# Tuning a minibinder against an Asgard oxidoreductase

The target is a nitroreductase family deazaflavin-dependent oxidoreductase from the Asgard group, possibly one domain of it: MVSEESNQETQDDLPRPGSALYKLRDSDEEKRKKAIKKYKRLNKYLILPLYRIGLLPLIGFGRIFLILKTKGRKTGKRRRTPLEYHRINDVIHIFSGRGEEADWLKNIKANPDEISVRHGFHWYPITAEFVENSSEKEEIYKWYVTEHKSSAKMLFGWDPKRDDPETTDFSQLINMVPIIRLYRKSD

The starting design was a 65-residue minibinder: SEELEELADALYETGQFILREFQKLVNEDEDADGDDEDEEDDLLEEAMQVASIMKTIADKLYELA

Backbone model:
């Protein structure tokens, strides 16, 4: 038997095999364990040594990530989660790659009045809004693959050399990955 | 090339690993020690800078591939 379908014929299916989101959702436990072990070895032998020698100076790169502070739903303690964020139409968006299993997402749902963020020099309180409309989520994914081609390829295997944002089927991503808008809380 | 893409993947995943490890450190910290919150925030900020640099390099490697 030949295995010819998974590499070239996963059109319309996102995330694609080999991508980070696919590996995260892959039911094959041994592949997940192998990917995690490879990742830990690379970090131990390459990246942490580079960090220790101070090769990576402090620059304004913090604009790629924010720190989300939530109240733990079980412990009541403050929990800090670094998340990549995107500003779309002047509104901050974050994505839950682990879907509904993400602890920070569960904490937001349990304690929606106890959320703050820092993506510059100061903490400020926010209100979280889930993007529930499928058409809105589709437009956000179209924006994402257009503006973040490398991340789109890395995270779910969308390739700008082969794929067209206007013909891509985002339905699986829409169902798997919550998108949350963050608004500064007005007082 | 596939070598550049694999390097970019490794860099991105490594940045995410660093963020997770430092997140564990700051969240594992004793909650009664909230008075050290500034040091924990600075530590996490450093991890975020490292992850940002790695993502930036990964993105450039993808452009070259």
């Amino acid at each position: 038997m030949v295995s010819e379908e998974s590499n070239q014929e996963t059109q319309d299916d996102l995330p694609r095999p080999g991508s980070a989101l696919y590996k995260l959702r892959d039911s094959d436990e041994e592949k997940r364990k192998k990917a995690i072990k490879k990742y830990k070895r690379l970090n131990k032998y390459l990246i942490l040594p580079l960090y220790r020698i101070g090769l990576l100076p402090l620059i304004g790169f913090g604009r790629i990530f924010l720190i989300l502070k939530t109240k733990g739903r079980k412990t009541g303690k403050r929990r800090r989660t670094p998340l990549e964020y995107h500003r779309i139409n002047d509104v901050i968006h974050i994505f839950s790659g682990r879907g509904e299993e993400a602890d920070w997402l569960k904490n937001i749902k349990a304690n929606p009045d106890e959320i703050s963020v820092r993506h510059g020099f100061h903490w400020y309180p926010i209100t979280a809004e889930f993007v529930e409309n499928s058409s809105e989520k589709e437009e956000i994914y179209k924006w994402y693959v257009t503006e973040h081609k490398s991340s789109a390829k890395m995270l779910f295997g969308w390739d700008p050399k082969r794929d067209d944002p206007e013909t891509t089927d985002f339905s699986q991503l829409i169902n798997m990955v919550p998108i949350i808008r963050l608004y500064r809380k007005s007082d | 090339s596939e070598e550049l893409e694999e390097l970019a993947d490794a860099l991105y995943e490594t940045g995410q690993f660093i963020l997770r490890e430092f997140q564990k450190l700051v969240n594992e910290d004793e909650d009664a020690d909230g008075d050290d919150e500034d040091e924990e925030d600075d530590l996490l900020e450093e991890a975020m800078q490292v992850a940002s640099i790695m993502k930036t390099i990964a993105d450039k490697l993808y452009e070259l591939a």

The target site combines strands carrying Phe65, Ile67, Pro82 and several arginines with nearby loops and helices, including the stretch around Ser150. Nothing here was measured: all structures and binding effects are computational predictions.

The binder had two helices joined by a loop and began without a reliable placement on the target. A script chose its substitutions, and each step was compared with the best design so far.

## 1. Q49F+D59L

Grafting Q49F+D59L onto the starting design loosened its predicted grip. Both made the second helix more hydrophobic, but with no dependable pose before or after, contacts could not explain the decline. The pair was dropped.

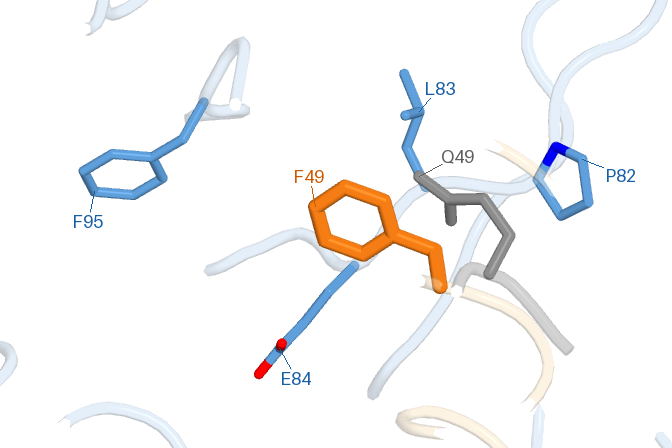
Q49F near target Pro82, Leu83, Glu84 and Phe95, with the old binder overlaid on the new pose, the old side chain gray, the new one orange and target residues blue. Throughout, dashed lines are the polar contacts of just the one model drawn; a bond that most other predictions lack is treated as absent in the text.

## 2. S52L+M54L

With S52L+M54L, predicted binding was diminished. Leucine suits helices, but these two in the second helix left the binder's placement unresolved. Neither was kept.

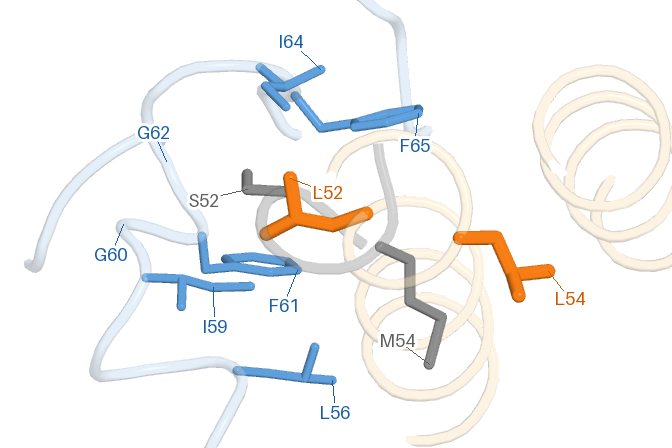
S52L+M54L near target Leu56, Ile59, Phe61 and Phe65.

## 3. Q23D+D59E

I read Q23D+D59E as a predicted loss for binding. It added an acid to the first helix and lengthened one in the second. The pose stayed too uncertain to interpret, and the starting design remained.

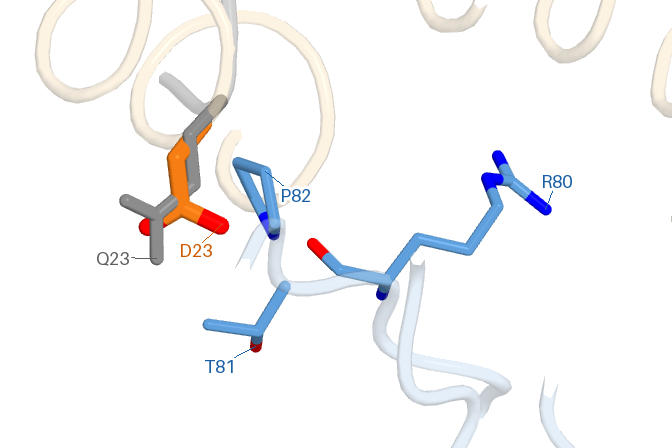
Q23D near target Arg80, Thr81 and Pro82, with the old binder overlaid on the new pose.

## 4. Q49Y+A65E

For Q49Y+A65E, predicted affinity was compromised. An aromatic ring in the second helix and an acid at the binder's tail yielded no trustworthy contacts, and both were discarded.

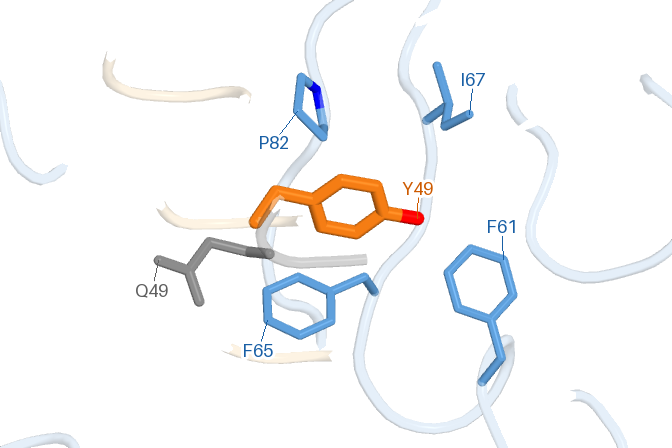
Q49Y near target Phe61, Phe65, Ile67 and Pro82, with the old binder overlaid on the new pose.

## 5. Q23I+D59T

Carrying Q23I+D59T, the modelled complex appeared less stable. Each helix received a beta-branched residue, a shape helices tend to disfavor, though without a settled pose the cause was unclear. The pair was set aside.

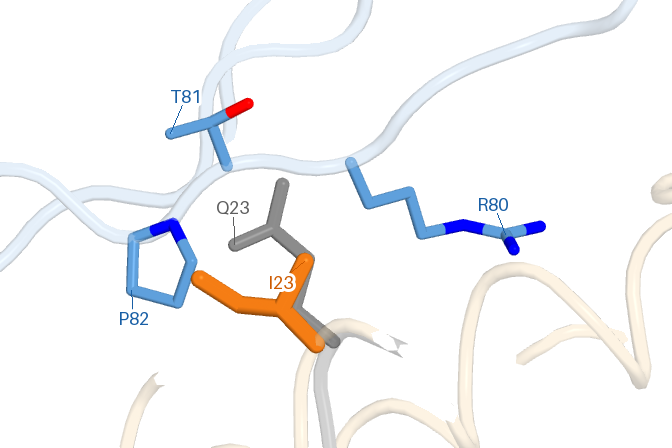
Q23I near target Arg80, Thr81 and Pro82.

## 6. L11W+Y62S+A65Q

Adding L11W+Y62S+A65Q weakened the predicted hold on the target. The first helix gained a bulky ring, the second lost one, and the tail became more polar. Docking remained ambiguous, so the starting design stayed.

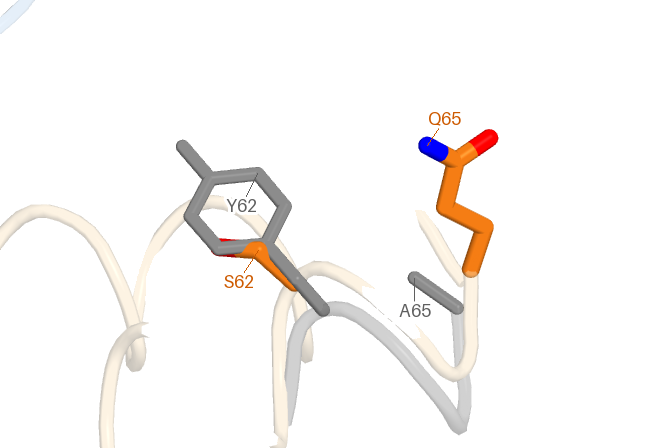
Y62S+A65Q, with the old binder overlaid on the new pose and no target residue near enough to draw.

## 7. M54H+D59E

In the presence of M54H+D59E, predicted binding appeared about the same. This time contacts emerged: in the second helix, Glu59 rested against target Ser150 and hydrogen-bonded to Ser151, while His54 found no lasting partner. With no clear advantage, the pair was not kept.

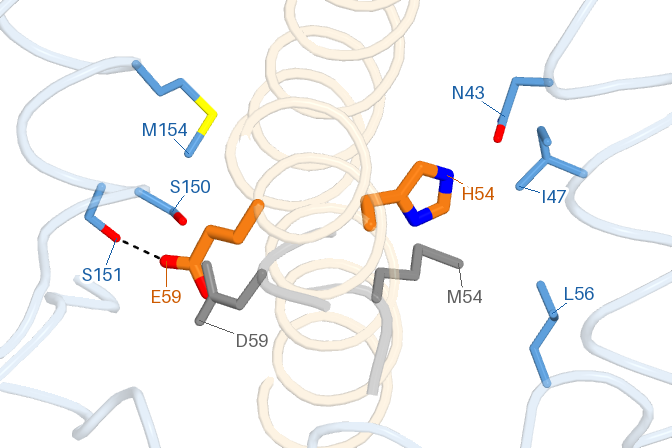
M54H+D59E near target Ile47, Leu56, Ser150, Ser151 and Met154.

## 8. D9E+F17E+E45M

To my eye, D9E+F17E+E45M was a predicted gain for binding. Met45, in the second helix, settled against target Ile67, Arg118 and His119. In the first helix, Glu17 lay against target Lys40, and Glu9 only grazed Gly18 and Lys23.

A flexible, nonpolar methionine plausibly suits Ile67 better than an acid does, but the three substitutions were not tested separately. This became the best design so far.

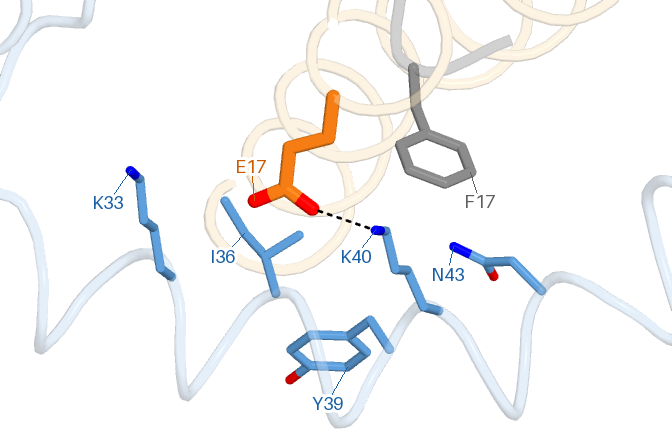
F17E near target Ile36, Tyr39, Lys40 and Asn43.

## 9. L11H+V26E+D42R

Predicted affinity fell with L11H+V26E+D42R, and the binder lost its defined pose. In the first helix, Leu11 had made no consistent contact, but Val26 had nestled against target Arg80 and formed a backbone hydrogen bond with it. Asp42, in the second helix, had formed a salt bridge with target Arg118.

Reversing that charge probably introduced repulsion, although the other substitutions may share the blame. All were dropped.

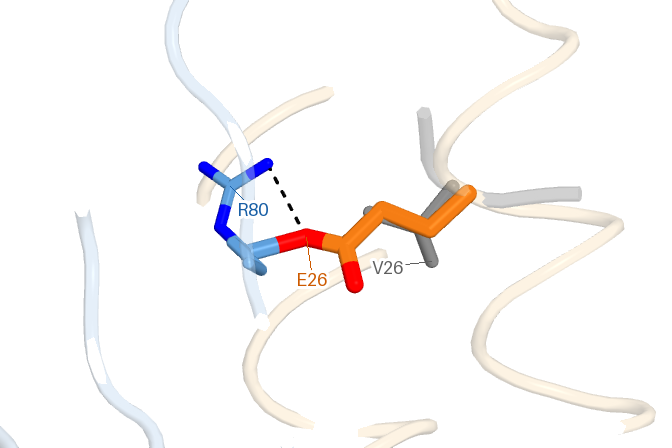
V26E beside target Arg80.

## 10. S52A+Y62F

With S52A+Y62F, the modelled complex appeared more stable. Both removed a hydroxyl from the second helix. Ala52 kept serine's contacts with target Ile64 and Phe65, nonpolar neighbors that should suit it. Phe62 retained tyrosine's contacts with target Ser150 and Lys153 and also reached Lys149 and Pro160.

Elsewhere, binder Glu13 gained a salt bridge with target Arg32, and binder Gln49 hydrogen-bonded to the backbone of target Ile59 and Phe61. Binder Asp59 let go of Ser150. The pair was carried forward.

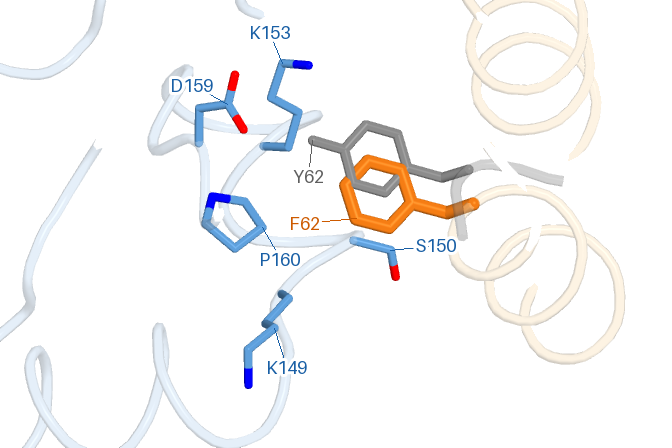
Y62F among target Lys149, Ser150, Lys153 and Pro160.

## 11. D33E+D38E+D42N+L44M

Introducing D33E+D38E+D42N+L44M tightened the predicted grip. In the second helix, Glu38 formed a salt bridge with target Arg118 that the shorter aspartate had not made, while Asn42 exchanged its predecessor's salt bridge to that arginine for a hydrogen bond. Arg118 thus kept an acidic partner and had a neutral one too, which may have helped.

Met44 covered target Ile67 and Pro82 as leucine had. In the loop, position 33 stayed unengaged, while binder Glu30 gained a backbone hydrogen bond with target Arg78. All four substitutions were kept.

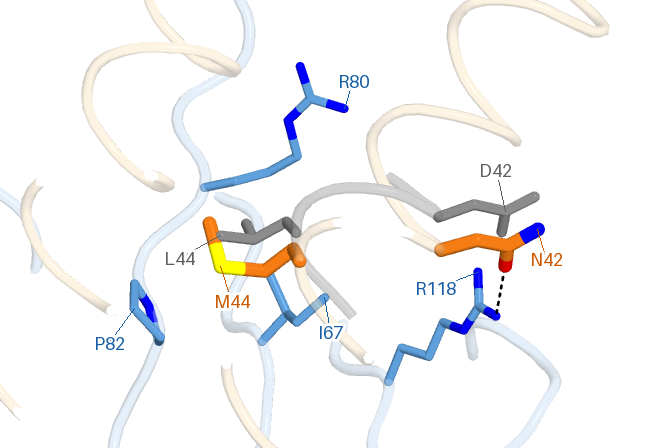
D42N+L44M near target Ile67, Arg80, Pro82 and Arg118.

## 12. Q23E+K60I

In the presence of Q23E+K60I, predicted binding appeared enhanced. Glu23, in the first helix, kept glutamine's hydrogen bond to target Thr81 and its fit against Thr81 and Pro82, but lost the bond to Arg80's backbone. Position 60, in the second helix, had no regular partner either way.

Other contacts disappeared too, including binder Thr14's with target Tyr39, so contacts do not explain the gain. Extra negative charge may have suited this basic surface. Both substitutions went forward.

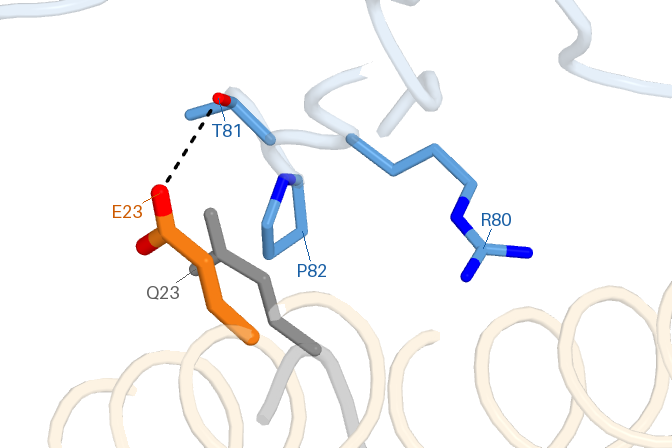
Q23E beside target Arg80, Thr81 and Pro82.

## 13. E23N+K24W

As I see it, E23N+K24W was a large predicted loss. In the first helix, Asn23 still touched target Pro82 but no longer engaged Thr81, perhaps because it was too short. Trp24 removed a positive charge near target Arg32 but found no partner.

Backbone hydrogen bonds from binder Val26 to target Arg80 and from binder Ala32 to target Arg78 also vanished. New salt bridges elsewhere evidently did not compensate, and the pair was rejected.

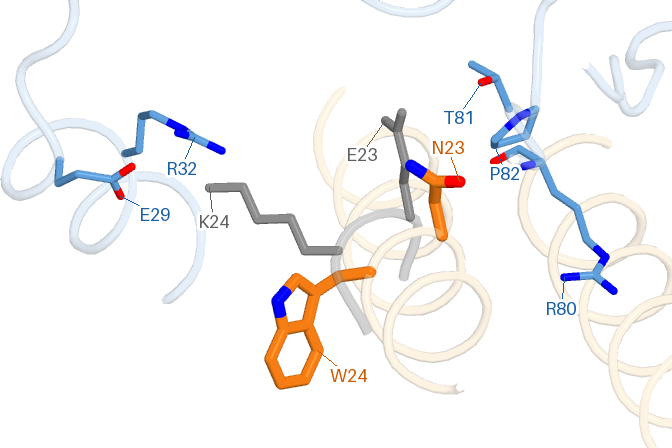
E23N+K24W near target Glu29, Arg32, Arg80, Thr81 and Pro82.

## 14. E37F+Q49L

Predicted affinity dropped sharply with E37F+Q49L, both in the second helix. Glu37 had formed salt bridges with target Lys69 and Arg78; Phe37 instead leaned on Arg80 and made a backbone hydrogen bond with it. Gln49 had touched target Leu58 and Phe61 and bonded to the backbone of Ile59 and Phe61, whereas Leu49 merely brushed Pro57.

Neither nonpolar side chain could reproduce those polar interactions, a likely reason for the fall. Both were discarded.

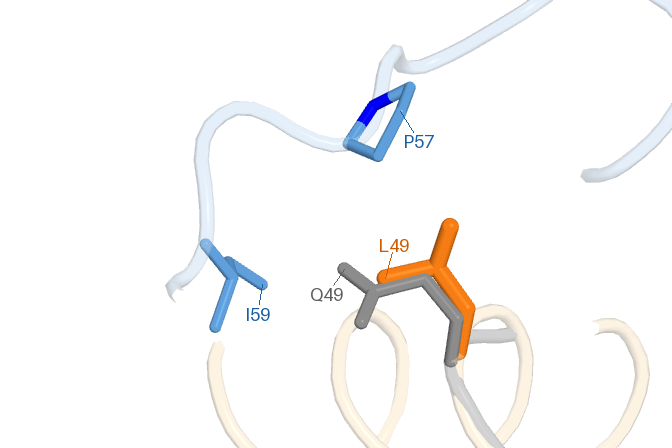
Q49L near target Pro57 and Ile59, with the old binder overlaid on the new pose.

## 15. R20D+K24R

Carrying R20D+K24R, the modelled complex appeared more stable. In the first helix, Arg20 had lacked a stable partner, whereas Asp20 formed a salt bridge with target Arg98. Arg24 made no persistent contact and no longer showed lysine's unfavorable closeness to target Arg32.

Binder Ala52, Lys55 and Asp59 also engaged target Arg63, the last through a salt bridge, while binder Tyr12 and Met45 shed some contacts. Better charge matching is a plausible explanation, and both substitutions were kept.

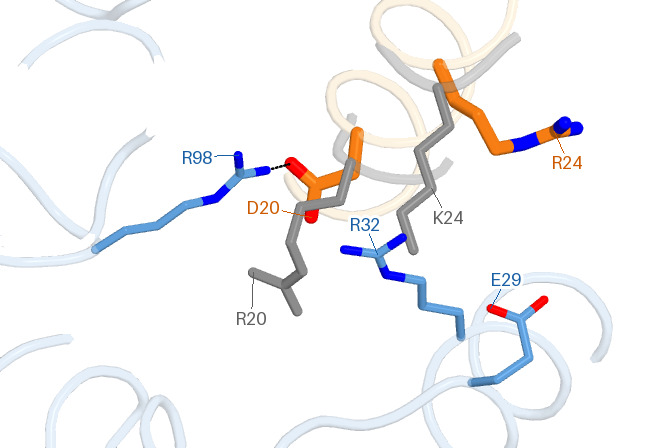
R20D+K24R near target Glu29, Arg32 and Arg98.

## What this target wants

Step 15 gave the overall best design, combining the substitutions from steps 8, 10, 11, 12 and 15. It had a confidently modelled interface and far better predicted binding than the start.

Final sequence: SEELEELAEALYETGQEILDEFERLVNEDEDAEGDDEEEEDNLMMEAMQVAAIMKTIADILFELA

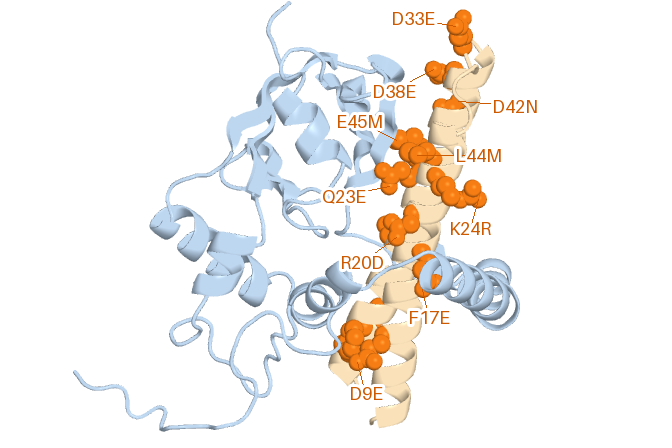
The whole final complex, with the target pale blue, the binder pale orange and side chains that differ from the start as orange spheres.

The predictions favor a nonpolar center. Binder Leu19, Met44, Met45 and Met48 covered the patch formed by target Phe65, Ile67 and Pro82, with a small Ala52 alongside. Binder Leu11 and Met54 met target Ile47, and Phe62 lay against target Ser150, Lys153 and Met154.

Around that center, they favor acids facing the target's basic residues: binder Asp20 with Arg98, Glu30 with Lys77 and Arg79, Glu37 with Lys69 and Arg78, Glu38 with Arg118, Glu40 and Asp41 with Arg80, and Asp59 with Arg63. They also favor a glutamate at 23 that reaches target Thr81, a hydrogen-bonding residue at 42, and backbone bonds from Val26 and Ala32 to the target strand carrying Arg78 and Arg80.

The predictions argue against a positive charge at 42, a shortened side chain at 23, and hydrophobic replacements at 37 or 49, although Gln49 was not among the final contacts. Each was tested alongside other substitutions, so these cautions are inferences.